Researcher: The target is a GIY-YIG nuclease family protein from Rhodanobacteraceae: MDRARRKALIQAYKLAFPPMGIYAIRNLRSGRVLIEQSANTTGALNRQRTQLRLGLHRIRDLQRDWRELGEDAFAFEVLQAQEPRAEPTFDYTAEREALLQSWRERIPPGSKDSYL

The starting antibody Fv, with heavy (HC) and light (LC) chains each numbered sequentially, is: VH: EVQLVESGPALVKPTQTLTLTCSFSGFSLSTSGVYVSWIRQPPGKALEWLALISVGSSSDYITYSSSLKTRLTISKDTSKSQVVLTMTNMDPVDTATYYCARGRGGVVVLNYALDLWGRGTLVTVSS VL: QPVLTQPPSASGTPGQRVTISCSGSSSDIGPDSVSWYQQVPGTAPKLLIYGATKRPSGVPDRFSGSKSATSASLAISGLQSEDEADYYCAAGDVLSPRRTVFGGGTKLTVL

Modelled complex:
């Protein structure tokens, strides 16, 4: 596959798909954060926001802080996006799990900076 | 045309409070993820980031340099398209060119960068 | 306080490729968030690279960024005399990604 065709395929991919990667829900008052992965980060963030608005979020500390501080105290972020590749067999799931592991080493579950 | 322009005194005496204004135009305040930062550069020396404030439609978000946070206050007046930096207890070592810059990253936070800078304003601190 | 380390100087001749490294002193500074700025003497800095590897519109493609697990690099290919400038890397903290930590700067001389 020549360079020009490869660039065109990558650009078409970027236009057609929401970012895959790592997303975050950040408490702007405390800095405490929930970090997760998704193949559809915009969809995942919308679902998280809906769960919080309905009072149905599974993470009790996050739901409590949401009730106490209000929605405006939180940021819903695509933290890191995976770059598309021309190779149709590239393992995006494996890359995304490795990225999530790296984030969890920096902000460990159970620590004061994590909602996990 | 997107622009940022710094204004303030060219000369400040030691112990005085410096007030700098960044006037900006040509970018939407309805778009979340837009920030204004202040950066300084002493003559012949490296860039040093000072503070930022959100200026878009996002919640108020303020962060300061940890080494200077007790001396800095940043605020905004969105009706005037202005950001104001106040720095207390000025000293001759604070002599520098002060820049304001727009920060954004679009959708992806790790793409955040200072994509537009003002021309800078030299502030000299001398008796 | 996080520190980004750059070489204080670099040099090359016209047409050569030059690289400038940027490494963090702690795990709080990740190479994935690095941005690069060019400052021609007497002027304001200009953004060259963001997100470690991405180039804003209007920046020539002879400027490129790369990253590894612990560092980032700026490469300038086809070196030109107008590339003589100071170059700064900057990065955010993983918990405060919009906090901007600058490196000490690299003075690039074109011989």
């Amino acid at each position: 596959m020549d360079r020009a065709r490869r660039k065109a395929l990558i650009q078409a991919y970027k236009l057609a798909f929401p970012p895959m990667g790592i997303y975050a829900i950040r408490n702007l008052r405390s800095g405490r954060v929930l970090i997760e992965q998704s193949a559809n980060t915009t969809g995942a963030l919308n679902r998280q926001r809906t769960q919080l608005r309905l009072g149905l979020h599974r993470i009790r500390d996050l739901q409590r802080d949401w009730r106490e501080l209000g929605e405006d105290a939180f940021a819903f972020e695509v933290l890191q996006a995976q770059e598309p590749r021309a190779e149709p067999t590239f393992d995006y799931t494996a890359e995304r799990e490795a990225l999530l592991q790296s984030w969890r080493e920096r902000i460990p579950p159970g620590s004061k900076d994590s909602y996990l | 045309e997107v622009q940022l322009v710094e204004s303030g005194p060219a000369l400040v005496k030691p112990t005085q409070t410096l007030t700098l204004t960044c006037s900006f135009s040509g970018f939407s305040l309805s778009t979340s993820g837009v920030y204004v930062s202040w950066i300084r550069q002493p003559p012949g020396k490296a860039l040093e980031w000072l503070a930022l404030i959100s200026v878009g439609s996002s919640s108020d978000y303020i962060t300061y340099s940890s080494s200077l946070k007790t001396r800095l206050t940043i605020s905004k007046d969105t009706s005037k398209s202005q950001v104001v930096l106040t720095m207390t207890n000025m000293d001759p070592v604070d002599t520098a060119t002060y820049y304001c810059a727009r920060g954004r990253g679009g959708v992806v936070v790790l793409n955040y960068a200072l994509d537009l800078w003002g021309r800078g304003t030299l502030v000299t601190v001398s008796s | 306080q996080p520190v980004l380390t750059q070489p204080p100087s670099a040099s090359g001749t016209p047409g050569q490729r030059v690289t400038i490294s940027c490494s963090g002193s702690s795990s709080d500074i990740g190479p994935d968030s690095v941005s690069w700025y060019q400052q021609v003497p007497g002027t304001a800095p200009k953004l060259l690279i963001y997100g470690a590897t991405k180039r804003p519109s209007g920046v020539p493609d002879r400027f490129s960024g790369s990253k590894s697990a612990t560092s980032a690099s700026l490469a300038i290919s086809g070196l030109q005399s107008e590339d003589e400038a100071d170059y700064y890397c900057a990065a955010g903290d993983v918990l405060s990604p919009r906090r901007t930590v600058f490196g000490g700067g690299t003075k690039l001389t074109v011989l």

Modeller: All structures and effects on binding here are computed, not measured by experiment.

Researcher: What's LC S27K + LC K54R likely to do to binding? The serine grazes target R106, and the lysine forms a salt bridge with target E83.

Modeller: Likely nothing, so the starting design remains the current lead. LC R54 keeps the positive charge and the bridge, while LC K27 finds no steady partner.

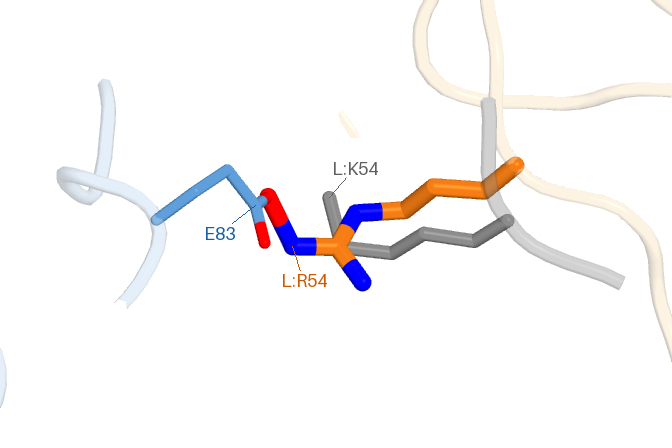
LC K54R beside target E83, with the old side chain gray, the new one orange and target residues blue. Throughout, dashed lines are the polar contacts of just the one model drawn; the text counts only contacts that most of the models share.

Researcher: Should LC V94D be avoided? The valine lightly touches target R26, W103 and R106.

Modeller: Yes, predicted binding drops sharply. No reliable pose emerges, but placing a charge beside the tryptophan may be costly.

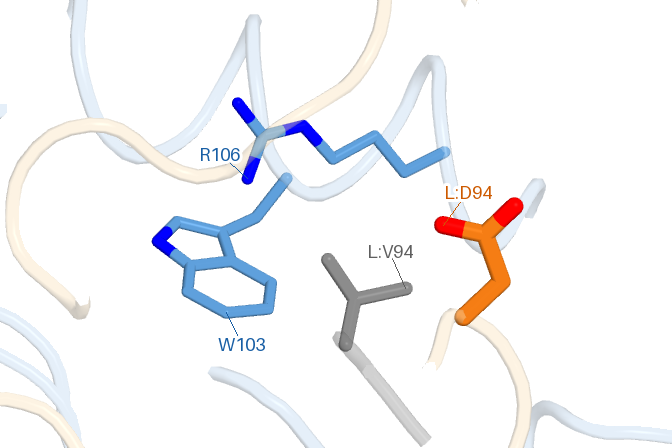
LC V94D overlaid on the earlier pose, with target W103 and R106.

Researcher: Would HC V36I + HC L110V + LC G30I make the binder better? HC V36 has no steady contact, and LC G30 grazes target R106. HC L110 packs against target L79, Q80 and W103, sharing a backbone hydrogen bond with L79.

Modeller: Probably not; it looks unchanged. LC I30 reaches target W103, HC V110 keeps the backbone bond but loses packing against target L79, and HC I36 stays uninvolved. A gain and a loss may cancel.

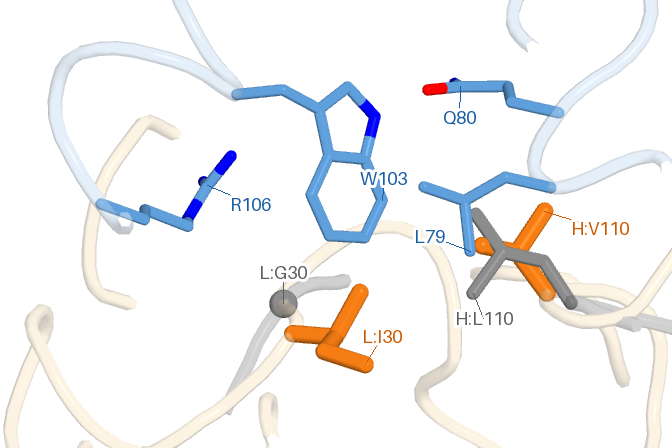
HC L110V and LC G30I with target L79, Q80, W103 and R106.

Researcher: HC V107 rests against target V78. Is binding enhanced by HC V107F?

Modeller: No, it's predicted to be essentially unaltered. The ring only skims that valine, so its extra bulk apparently adds little.

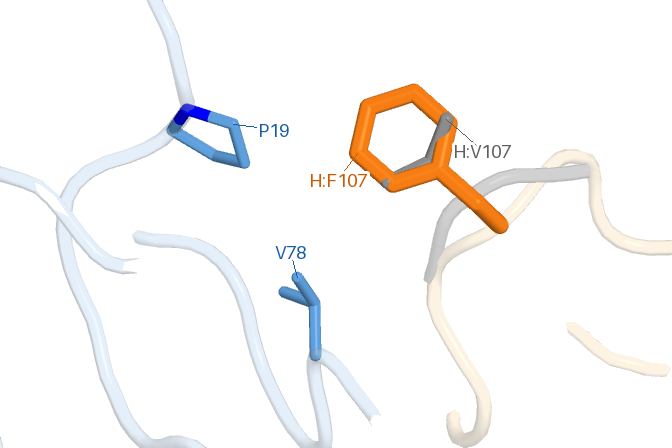
HC V107F with target P19 and V78.

Researcher: Suppose LC G30I comes alone, replacing the glycine that grazes target R106. What happens?

Modeller: Predicted binding increases, and this becomes the current lead. Isoleucine packs against W103 on a target helix, probably supplying hydrophobic surface that glycine lacks.

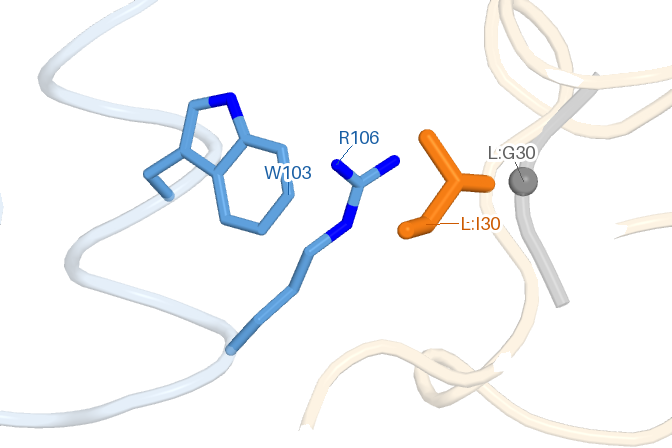
LC G30I with target W103 and R106.

Researcher: What's HC V108I + LC L95E likely to do? The valine contacts target Q80 and A81. The leucine lies against target D113, and its backbone hydrogen-bonds to target R26.

Modeller: Likely diminish binding greatly. Glutamate might repel target D113, but without a dependable pose that is conjecture.

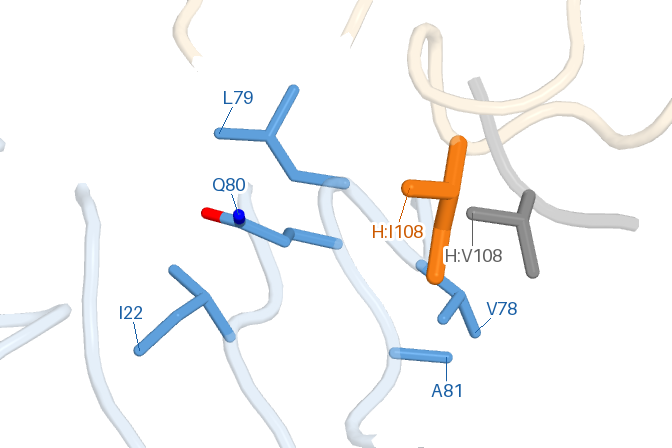
HC V108I overlaid on the earlier pose, with target I22 and V78 through A81.

Researcher: Should HC R102K + HC V107R + LC P31I be avoided? HC R102 has no steady contact, HC V107 meets target V78, and LC P31 brushes target R106.

Modeller: No, it boosts predicted binding, and all three join the current lead. Only HC R107 makes steady contact, against P19 in a target loop. Its longer reach may help, though no variant isolates it.

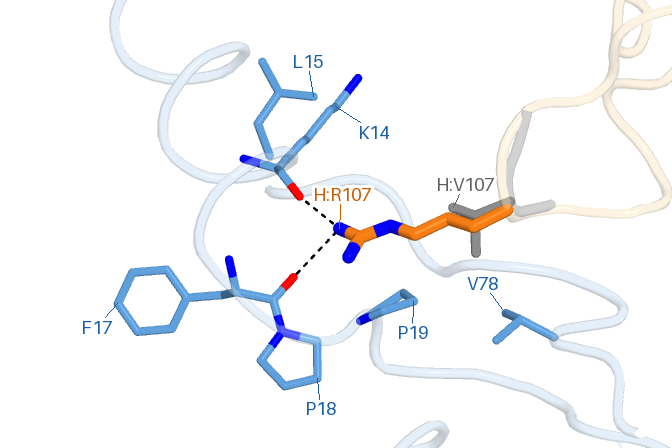
HC V107R with target K14, F17, P19 and V78.

Researcher: Would HC L110M + LC L95E improve the binder? The first leucine contacts target L79, Q80 and W103, the second target R26 and D113.

Modeller: Probably not; it looks far worse. Methionine keeps its contacts, but glutamate only grazes target R26. The pose shifts, and LC R98 loses its salt bridge to target E77. LC L95E is again suspect, though never tested alone.

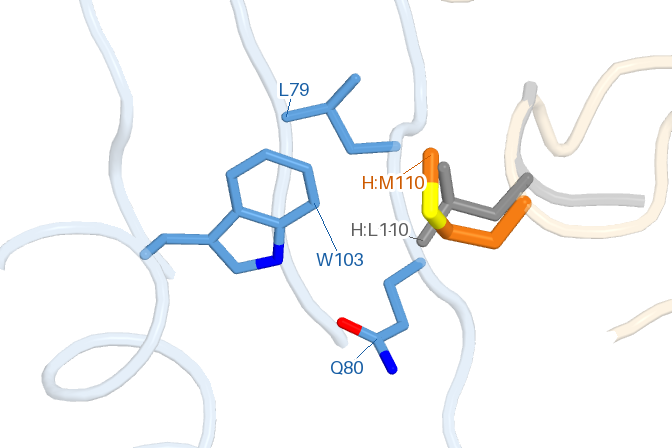
HC L110M with target L79, Q80 and W103.

Researcher: Is binding enhanced by HC V108I + HC L110Q? The old pair covers target L79 through A81, plus W103.

Modeller: No, it's predicted to be greatly diminished. Isoleucine trades target Q80 for V78. Glutamine keeps the backbone bond but stops packing against target L79 and W103, plausibly because an amide suits that hydrophobic patch poorly.

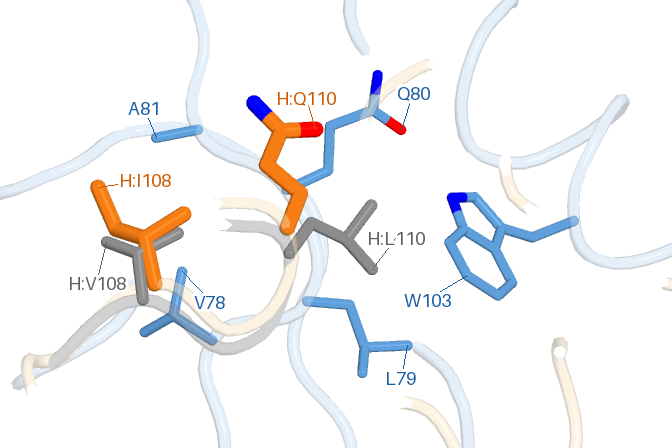
HC L110Q and HC V108I with target V78 through A81 and W103.

Researcher: What happens with HC V108T + LC V94I? The first valine contacts target Q80 and A81; the second now sits against target W103 and I107.

Modeller: Predicted binding decreases steeply. Threonine retains only target A81, while isoleucine keeps both contacts and its backbone bonds to target R26. Lost packing at the first site or crowding at the second could be responsible.

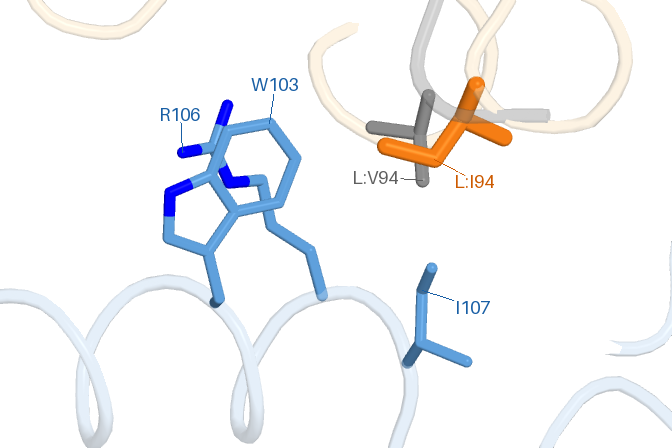
LC V94I with target W103, R106 and I107.

Researcher: What's HC L110Y + LC S27R likely to do? The leucine sits among target L79, Q80 and W103, and the serine skims target R106.

Modeller: Likely weaken binding severely. Arginine finds no steady partner and tyrosine keeps leucine's, so the contacts don't explain the drop. The ring may fit less well.

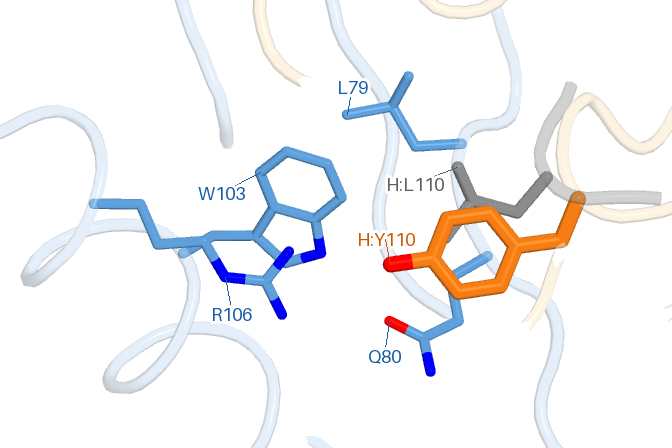
HC L110Y with target L79, Q80, W103 and R106.

Researcher: Should HC Y61E + HC V108R be avoided? The tyrosine touches target L28, the valine target Q80 and A81.

Modeller: Not necessarily; it's predicted to be neutral, though it isn't kept. Glutamate still meets target L28, and arginine moves to target P19 and V78. HC L110 loses its hold on target L79, perhaps offset by new hydrogen bonds from HC D60 to target R29 and D72.

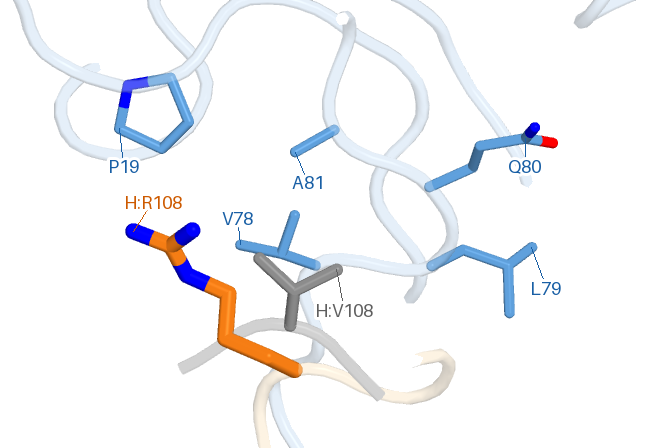
HC V108R with target P19 and V78 through A81.

Researcher: Would LC S27I + LC V94A make the binder better? The serine brushes target R106, and the valine contacts target W103 and I107.

Modeller: Probably, yes, and both enter the current lead. Isoleucine packs against target E105 and alanine against target R106. LC S26 gains a backbone hydrogen bond to that arginine, and LC P97 reaches target L79. Together the mutations may seat the light chain better along the helix.

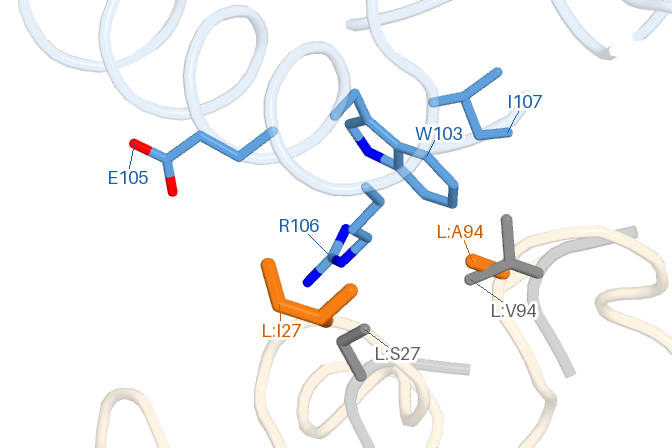
LC V94A and LC S27I with target W103, E105, R106 and I107.

Researcher: Is binding enhanced by HC S59D + LC A94S + LC R98W? The old residues respectively graze target D72, contact target R106 and form a salt bridge with target E77.

Modeller: No, modelled binding is much diminished, with no trustworthy pose. Tryptophan cannot form that bridge, and aspartate may repel target D72, but the three effects can't be separated.

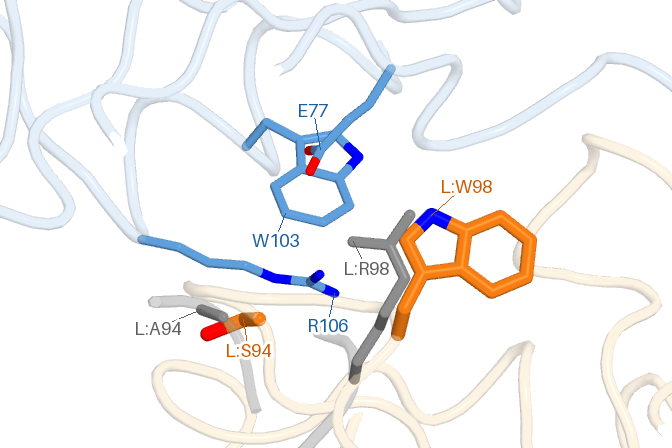
LC A94S and LC R98W with target E77, W103 and R106.

Researcher: What happens with HC S59K + HC V109I + LC I30L? HC S59 skims target D72, and LC I30 contacts target W103 and R106. HC V109 lies against target E77 and L79, pairing backbones with target V78.

Modeller: Predicted binding falls sharply. Lysine engages target D72 and F74, and the other two keep their partners. However, HC L110 and LC P97 lose packing against target L79, and LC A94 against target R106. Small shape changes may unsettle neighbours.

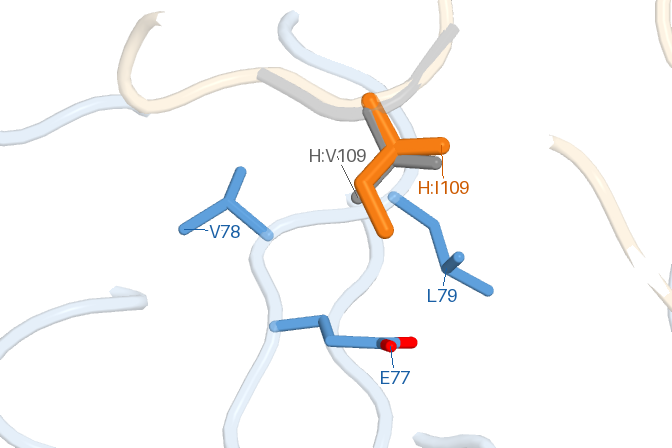
HC V109I with target E77, V78 and L79.

Researcher: What's LC A94F likely to do, given that alanine rests against target R106?

Modeller: Likely diminish binding. The ring adds contact with target W103, but LC I27 leaves target E105 and HC L110 stops packing against target L79. The bulk probably displaces them.

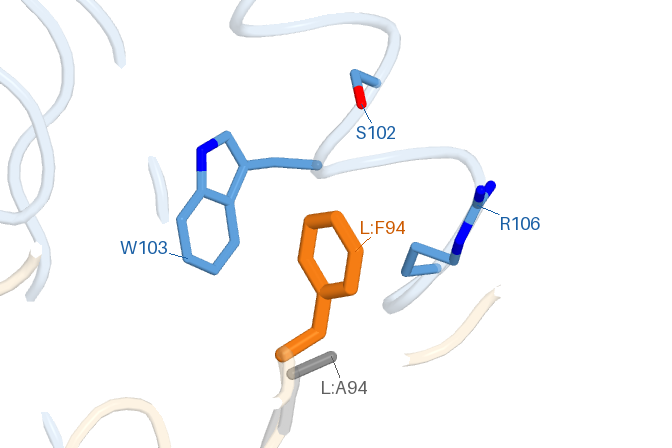
LC A94F with target S102, W103 and R106.

Researcher: Should HC V109A + HC L110M be avoided? Both old residues hydrogen-bond to the target strand, together covering its E77, L79 and Q80, plus nearby W103.

Modeller: Yes, expected binding drops greatly. The backbone bonds and methionine's packing persist, but alanine no longer reaches target E77, and contacts with target P19 and E105 disappear. Backbone pairing alone seems insufficient.

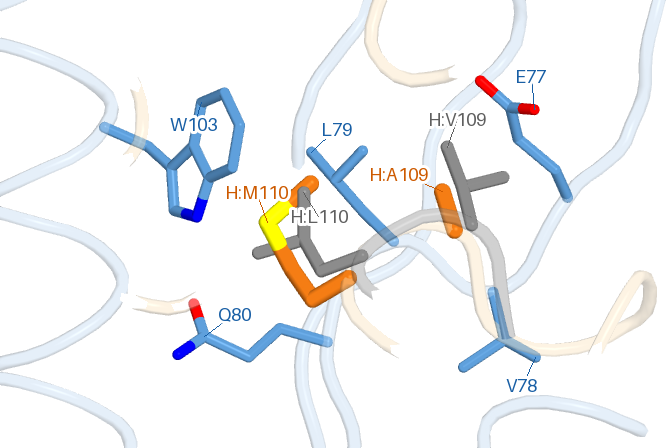
HC L110M and HC V109A with target E77 through Q80 and W103.

Researcher: Which design comes out best?

Modeller: The one carrying HC R102K + HC V107R + LC S27I + LC G30I + LC P31I + LC V94A. It has a confidently modelled interface and is predicted to bind far better than the start: VH: EVQLVESGPALVKPTQTLTLTCSFSGFSLSTSGVYVSWIRQPPGKALEWLALISVGSSSDYITYSSSLKTRLTISKDTSKSQVVLTMTNMDPVDTATYYCAKGRGGRVVLNYALDLWGRGTLVTVSS VL: QPVLTQPPSASGTPGQRVTISCSGSSIDIIIDSVSWYQQVPGTAPKLLIYGATKRPSGVPDRFSGSKSATSASLAISGLQSEDEADYYCAAGDALSPRRTVFGGGTKLTVL

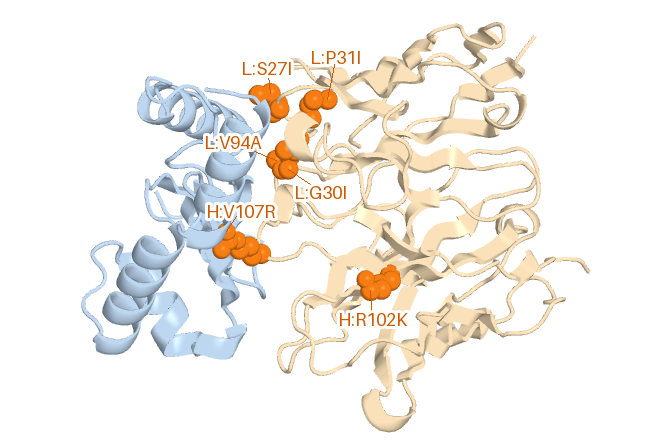
The final complex, with the target pale blue, the binder pale orange and mutated side chains as orange spheres.

Researcher: What does this target want from a binder?

Modeller: The predictions favor HC V109 and HC L110 pairing backbones with target V78 and L79, with HC V108 packing alongside. No variant altering these three improves predicted binding, though each carries multiple mutations. Next to them, the long HC R107 reaches target P19.

Along the target helix, they favor hydrophobic packing, most clearly LC I30 against target W103, and also LC I27 combined with a small LC A94. They support keeping LC L95 nonpolar and retaining positive charges at LC 54 and LC 98, opposite target E83 and E77.

They argue against aspartate or a bulky ring at LC 94 and, less directly, glutamate at LC 95 or a polar replacement for HC L110. A new contact seems worth little if it loosens the packing around target L79.